User: What is the target, and where does the binder sit?

Advisor: The target is thymocyte nuclear protein 1. Its site spans several strands, the neighboring loops and a short stretch of helix. Every structure here is predicted, and the binding outcomes are computed from those structures rather than measured.

User: Here is the target: MTARKRYWLMKSEPDAFSIDDLAKVKVEPWNGVRNYQARNFMRDGMQVGDGILFYHSNTKVPGIVGLATVASPAYPDDTQFDPKSDYHDPKSTRENPRWMLVDVAFDRKLKQVIALDEIKLHAEELGEGFPLVAKGNRLSVFPVTAAQWKLLLSLEKKS

And the starting 92-residue minibinder: MTKEEVAKEMLSIVSGILFEVRGVIRALAKQGAPEEVPDRLFAIRMKASYTHQFYSRLLARSDDPDKVLREHRRAMAGIKREFEDYVREIAQ

Here is the predicted structure of the unmutated complex.
């Protein structure tokens, strides 16, 4: 294992798969990613043991709701081969898969959501290129620096 | 084999183990078992994943990729035996 742990943010719609769902199953394949930049972060950037900010998107109070860890290398997302899946990709083959996933393991649920509105109050410290505060950003998987990780988690209210 | 070919083969091996472990989890869920992943299955997944990561890093700096592949295969065979032993244990 390298001396430097990496950190990530991964977005999920809670109606599809919530932090509570992850807590119940403990480990889940992060399938269905069909954006090349997000796929490249998983394939090329993530290492087993990396930290994850679990983010609820497209919901009443979007924000960071929990912590997880990268629990596998990146490997083929099997839904791309299933014609019955919403994530089927007829151009993908088992010999040259287009889409990858990592397994994600539950770490803990935050006591209170760190809401997007609160995160935006720290945009200058996070950097204007940080995807949650950047204009027009729709990326669902992206890196978080150690400084950004520390800042974001400092917003968690104890009890 | 080239480093690229070895990397592809190593990924295929670890992916197979990860798919098999997921298959057991799904089968337990169908039998009405709790949806929580048993500690032993979690440990096996993590061992396979960290072992693969170790050999992937070794491959990147190796001048003998065939040796790296042989060692990866040996380590994964051990993990697969551990998994198979556990599957037999819970099938009783």
């Amino acid at each position: 294992m390298t001396a430097r742990k990496r950190y990530w943010l991964m977005k999920s719609e809670p109606d599809a798969f919530s932090i509570d769902d992850l807590a119940k199953v403990k480990v889940e394949p992060w399938n269905g990613v069909r954006n090349y930049q997000a796929r490249n972060f998983m394939r090329d950037g993530m290492q087993v043991g990396d930290g994850i900010l679990f983010y609820h998107s497209n919901t009443k109070v979007p924000g960071i709701v929990g912590l997880a860890t990268v629990a596998s290398p990146a490997y083929p997302d099997d839904t791309q081969f299933d014609p019955k899946s919403d994530y089927h990709d007829p151009k993908s083959t088992r010999e040259n898969p287009r889409w990858m996933l990592v397994d994600v393991a539950f770490d803990r649920k935050l006591k209170q959501v760190i809401a997007l509105d609160e995160i935006k109050l720290h945009a200058e410290e996070l950097g204007e290129g940080f995807p949650l505060v950047a204009k027009g950003n729709r990326l669902s998987v992206f890196p978080v620096t150690a400084a950004q990780w520390k800042l974001l988690l400092s917003l968690e209210k104890k009890s | 084999m080239t480093k690229e070919e070895v990397a592809k083969e190593m990924l295929s091996i670890v992916s197979g183990i990860l798919f098999e472990v997921r298959g057991v989890i799904r089968a337990l869920a169908k039998q009405g078992a709790p949806e929580e992943v048993p500690d032993r299955l979690f440990a096996i997944r993590m061992k396979a994943s960290y072992t693969h990561q170790f050999y992937s890093r070794l491959l990147a700096r190796s001048d003998d990729p065939d040796k790296v592949l042989r060692e990866h295969r040996r380590a994964m065979a051990g993990i697969k035996r551990e998994f198979e032993d556990y599957v037999r244990e819970i099938a009783q």

How do they meet?

Advisor: The binder's first helix lies against target Pro29, Pro73 and Tyr75. Its second covers target Val27, Val48 and Ala71, with binder Ser49 and Gln53 hydrogen-bonding to the target backbone. Each step is compared with the baseline, the best design so far.

User: What does R57Y do?

Advisor: It is predicted to be harmful. Binder Arg57, on the second helix, touches target Met1 and hydrogen-bonds to Gln47. Tyrosine stays against Met1 and bonds to its backbone instead, apparently a poor trade for the Gln47 link.

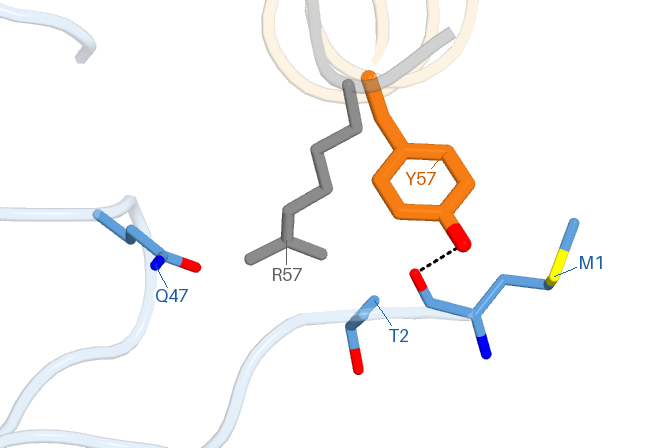
R57Y is shown with the old side chain gray, the new one orange, and target Met1, Thr2 and Gln47 blue. In every panel, a dashed line is a polar contact in that particular model; the text counts only contacts that most of the models share.

User: What about M46V, Q53L and R57N together?

Advisor: Predicted affinity decreases sharply. In the baseline, these second-helix residues rest on target Ala71, bond to the Val48 backbone and bond to Gln47, respectively. The variant cannot be placed reliably. Leucine's inability to form a side-chain hydrogen bond may matter, but no change is isolated.

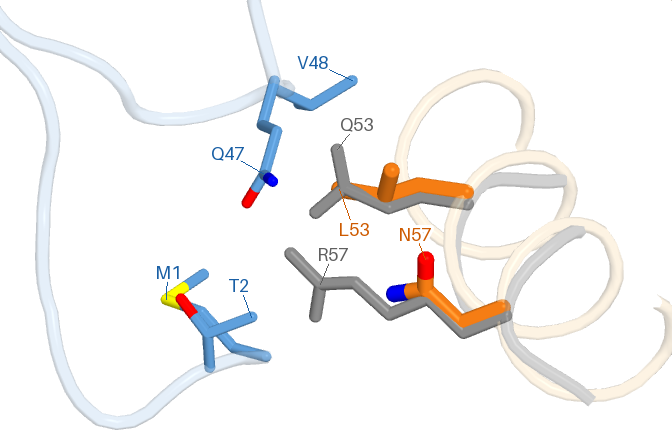
Q53L and R57N are laid onto the earlier pose beside target Met1, Thr2, Gln47 and Val48.

User: And L18Q, E35Q and S49I?

Advisor: That set is predicted to be strongly deleterious. Binder Leu18 lies against target Pro73 and Tyr75, Glu35 against target Lys24, and Ser49 bonds to the target's Ala71 backbone. No dependable pose emerges afterward. Making Leu18 polar or replacing the small hydroxyl side chain with a branched hydrocarbon could each contribute.

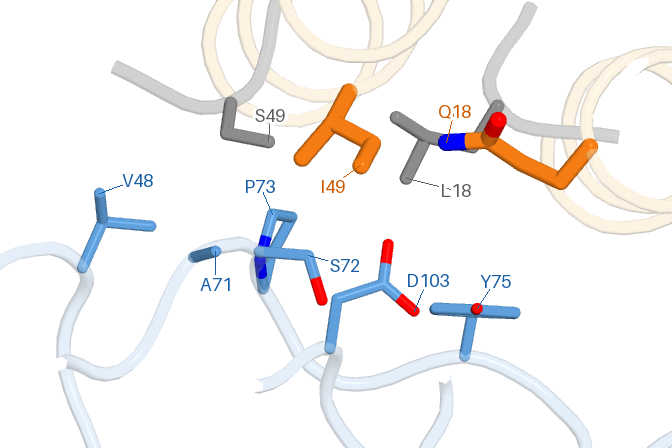
S49I and L18Q appear with target Val48, Ala71, Ser72, Pro73, Tyr75 and Asp103.

User: How does F42L fare?

Advisor: Predicted affinity increases, and Leu42 joins the baseline. On the second helix, phenylalanine contacts target Val27 and Ala105, while leucine contacts Lys26 and Val27. The smaller hydrophobic side chain may fit this patch more comfortably.

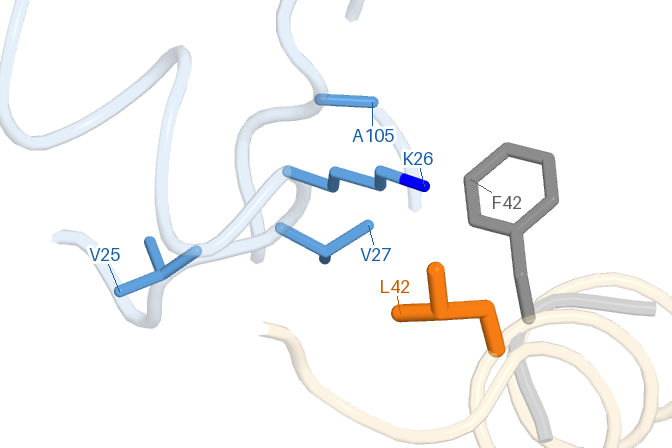
F42L is shown with target Val25, Lys26, Val27 and Ala105.

User: What happens with E35K?

Advisor: It is predicted to be beneficial and is carried forward. This second-helix position leaves target Lys24 and puts a positive charge near target Lys26, a repulsion that cannot explain the gain. Shifts along the first helix might. Binder Arg22 gains a bond to the target's Val27 backbone, and binder Leu11 and Leu18 reach target Pro73 and Ser72, although binder Leu18 and Phe19 leave target Tyr75.

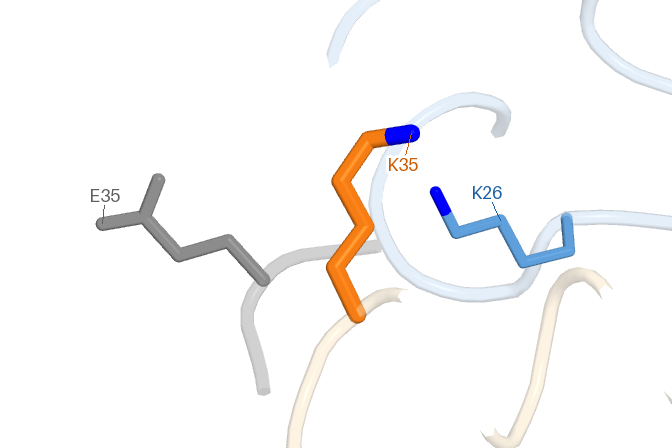
E35K appears near target Lys26, with the old binder laid onto the new pose.

User: And Q53Y?

Advisor: This change is predicted to be very harmful. Binder Gln53 nestles against target Gln47 and Val48 and bonds to the Val48 backbone. With tyrosine, the binder's placement becomes uncertain, suggesting that a bulky ring cannot reproduce the amide's geometry.

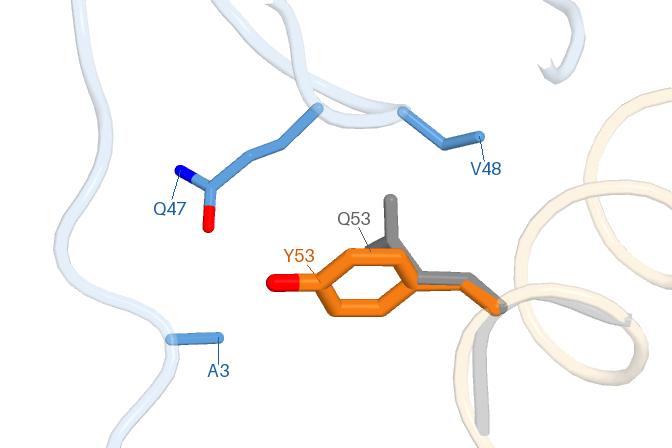
Q53Y is laid onto the earlier pose beside target Ala3, Gln47 and Val48.

User: What of I25V, M46L and R61L?

Advisor: Predicted affinity decreases. Shortening binder Ile25 on the first helix loses its contact with target Lys26. On the second, Leu46 still meets target Ala71, and Leu61 newly reaches target Met1. Binder Arg22 also loses its backbone bond to the target, so the losses may outweigh the added packing.

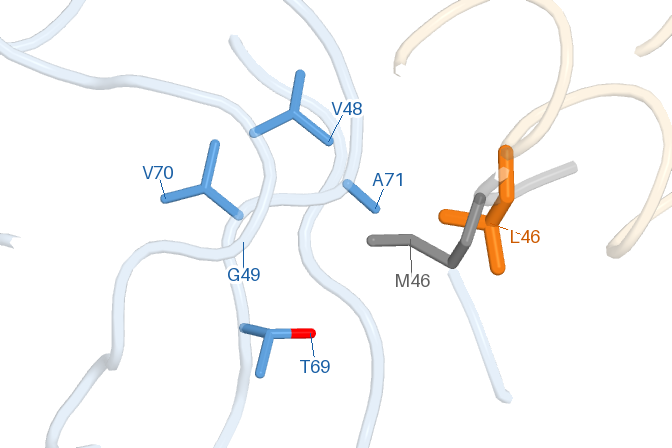
M46L is shown with target Val48, Gly49, Thr69, Val70 and Ala71.

User: How about A29E?

Advisor: It is predicted to be strongly deleterious. Binder Ala29, on the first helix, only grazes target Lys24, and glutamate finds no lasting partner despite that nearby charge. The helix's contacts rearrange, costing Arg22 its bond to target Val27, but they do not fully explain so large a drop.

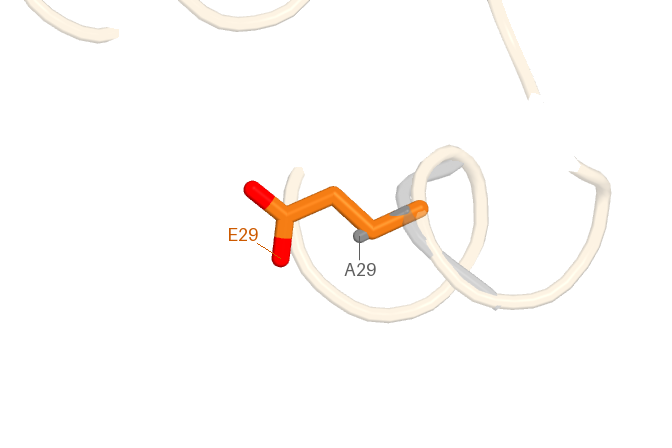
A29E is shown with the old binder laid onto the new pose and no target residue close enough to draw.

User: What do I25M, S49G and R57E give?

Advisor: Together they are predicted to be harmful. Binder Met25 keeps target Lys26 and adds Val27. However, Gly49 drops the bond to the target's Ala71 backbone, Glu57 drops the one to target Gln47, and binder Gln53 loses its own to target Val48. The extra packing seems not to repay those hydrogen bonds.

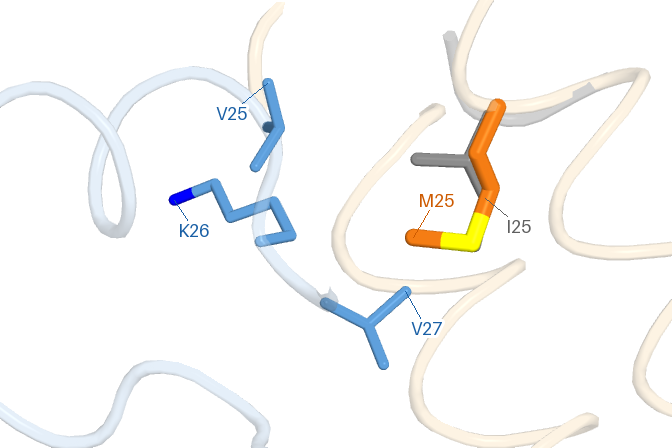
I25M appears with target Val25, Lys26 and Val27.

User: And L18Y, R22E and R45Y?

Advisor: Predicted affinity decreases greatly. In the baseline, binder Leu18 touches target Ser72, while binder Arg22 and Arg45 form salt bridges with target Glu28 and Asp103. The variant sits differently, and none of the new residues holds a contact. Removing positive charges that face acidic residues is a plausible cause.

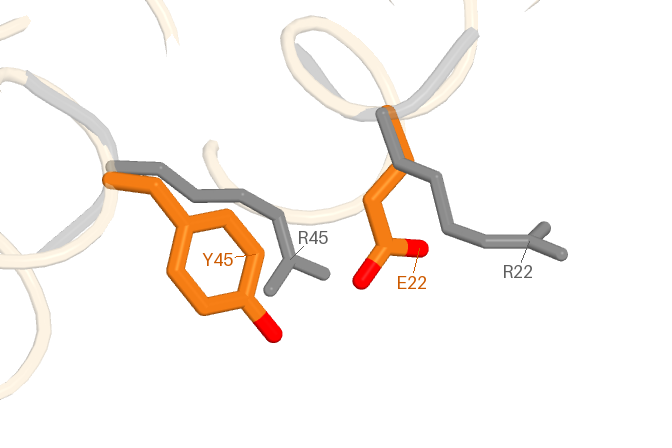
R22E and R45Y are shown with the old binder laid onto the new pose and no target residue within drawing range.

User: What does H72Y do?

Advisor: It is predicted to be deleterious. Neither side chain at this third-helix position steadily touches the target, so the effect is presumably indirect. First-helix contacts shift, with binder Arg22 bonding to target Tyr75 instead of the Val27 backbone.

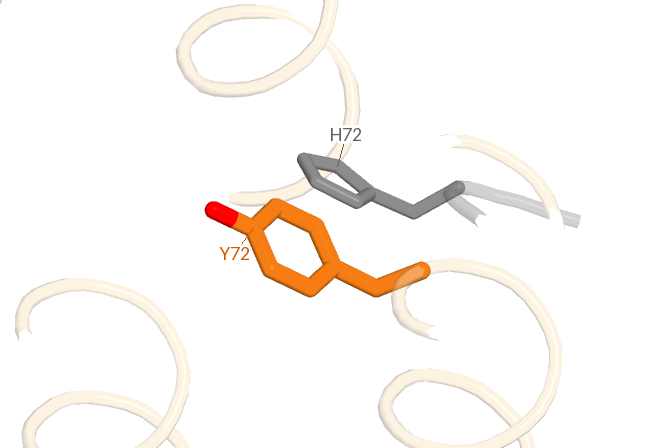
H72Y is shown with no target residue near enough to draw.

User: How do R22M, Q53F and R61I fare?

Advisor: This step is predicted to be very harmful. Binder Arg22 bonds to target Val27 and Glu28, and Gln53 to target Val48, while Arg61 has no regular partner. The hydrophobic replacements cannot supply those polar links, which may be why no trustworthy pose results.

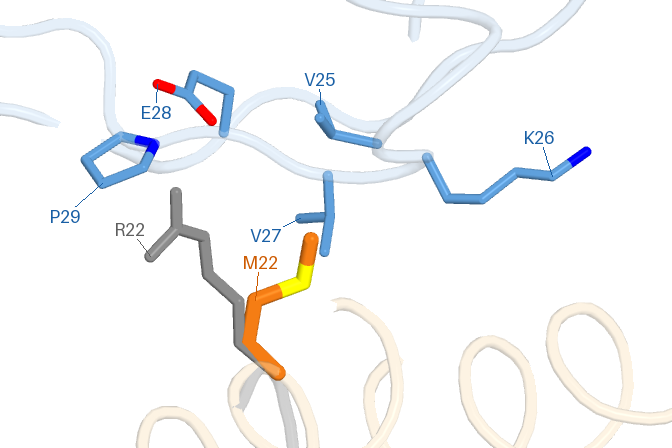
R22M is laid onto the earlier pose beside target Val25, Lys26, Val27, Glu28 and Pro29.

User: What about L11M, R26D and R57E?

Advisor: Predicted affinity decreases steeply. On the first helix, position 11 trades target Pro73 and Tyr75 for Ala74, and Asp26 loses arginine's salt bridge to target Glu28. Binder Glu57 lets go of target Gln47, and the pose shifts. The charge reversals may be responsible, though their effects cannot be separated from L11M.

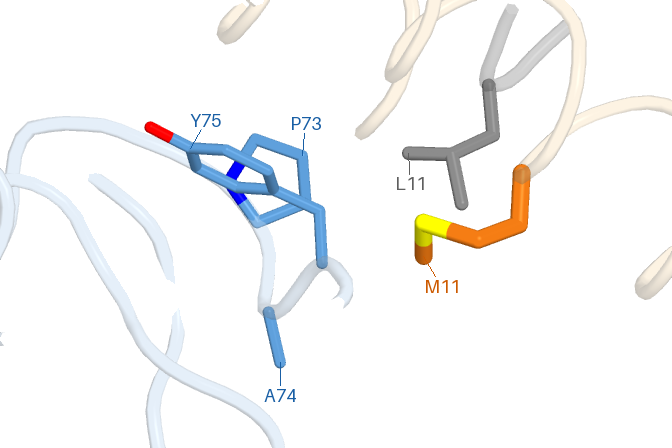
L11M appears with target Pro73, Ala74 and Tyr75.

User: And Q53M?

Advisor: It is predicted to be highly deleterious. Methionine is about glutamine's size but lacks the amide that bonds to the target's Val48 backbone, and the binder has no reliable placement. This suggests that position 53 needs hydrogen bonding as well as fit.

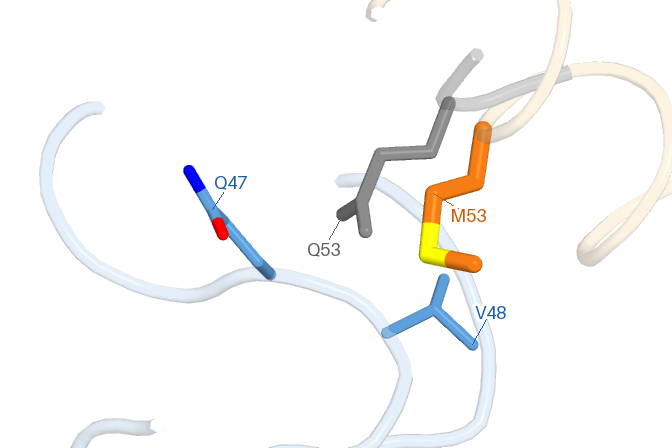
Q53M is shown with target Gln47 and Val48.

User: What happens with P38Q?

Advisor: The change is predicted to be roughly neutral, and the baseline keeps Pro38. Either second-helix residue leans on target Lys26. Binder Asp39 loses its salt bridge to that lysine, but the repulsion from binder Lys35 also disappears, so the effects may cancel.

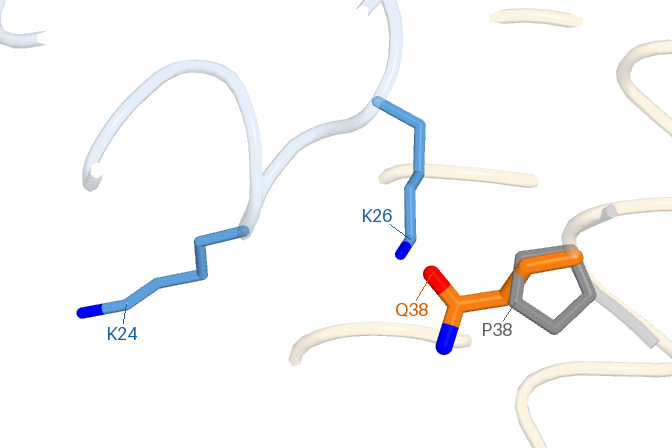
P38Q appears with target Lys24 and Lys26.

User: How about S15L, K35E and R45F?

Advisor: The combination is predicted to be helpful and becomes the baseline. On the first helix, Leu15 settles against target Tyr75, which serine only brushes. The restored Glu35 turns repulsion into a salt bridge with target Lys26. Phe45 gives up arginine's salt bridge to target Asp103 but lies across Val27, Ala71 and Asp103. Binder Arg22 now bonds to target Asp103 and Tyr75 instead of Glu28 and the Val27 backbone. Packing and charge pairing may both contribute, but no single change can take the credit.

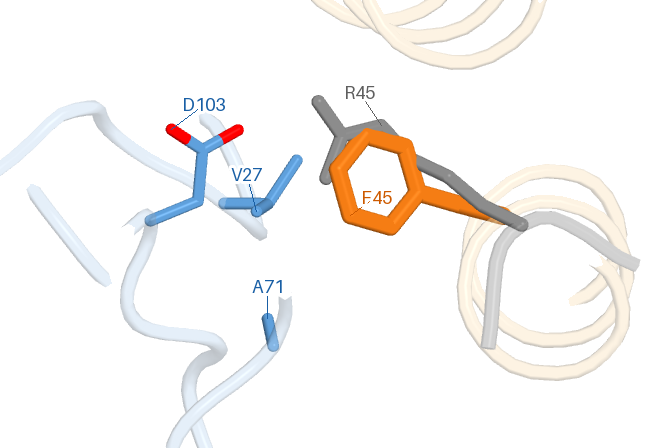
R45F is shown with target Val27, Ala71 and Asp103.

User: Which design ranks best overall?

Advisor: The one carrying S15L, F42L and R45F, with position 35 back at glutamate. Its predicted binding is far better than the start's, and its interface is modelled with confidence.

Its sequence is: MTKEEVAKEMLSIVLGILFEVRGVIRALAKQGAPEEVPDRLLAIFMKASYTHQFYSRLLARSDDPDKVLREHRRAMAGIKREFEDYVREIAQ

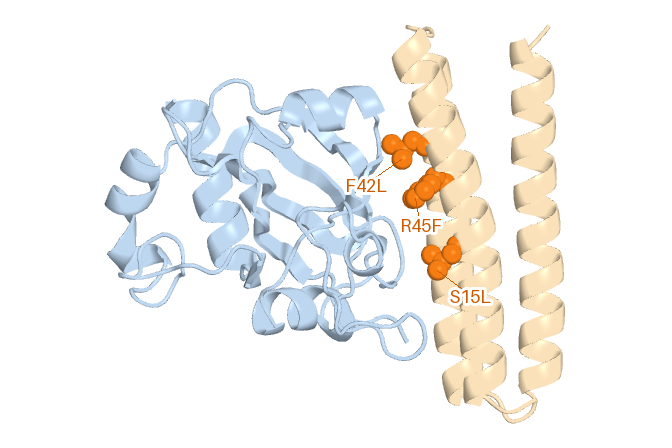
The final complex shows the target in pale blue and the binder in pale orange, with side chains that differ from the start as orange spheres.

User: So what does this target want from a binder?

Advisor: The predictions favor hydrophobic packing flanked by specific polar links. Binder Leu11, Leu15, Leu18 and Phe19 cover the target loop from Ser72 to Tyr75. Binder Leu42, Phe45 and Met46 cover the patch around target Val27 and Ala71, with leucine preferred over phenylalanine at 42.

The clearest polar preference is binder Gln53, bonded to the target's Val48 backbone. Binder Arg57 at target Gln47 is also favored. Combined changes suggest keeping a small hydrogen-bonding residue at binder position 49, and arginines at 22 and 26 facing target Asp103 and Glu28. Binder Glu35 and Asp39 pair with target Lys26, though the evidence on charge at 35 is mixed.

The predictions argue against hydrophobic or aromatic replacements at 53, glutamate at 29 and, less directly, acidic replacements at 22, 26 and 57. Even a change away from the interface, such as H72Y, can lower predicted affinity.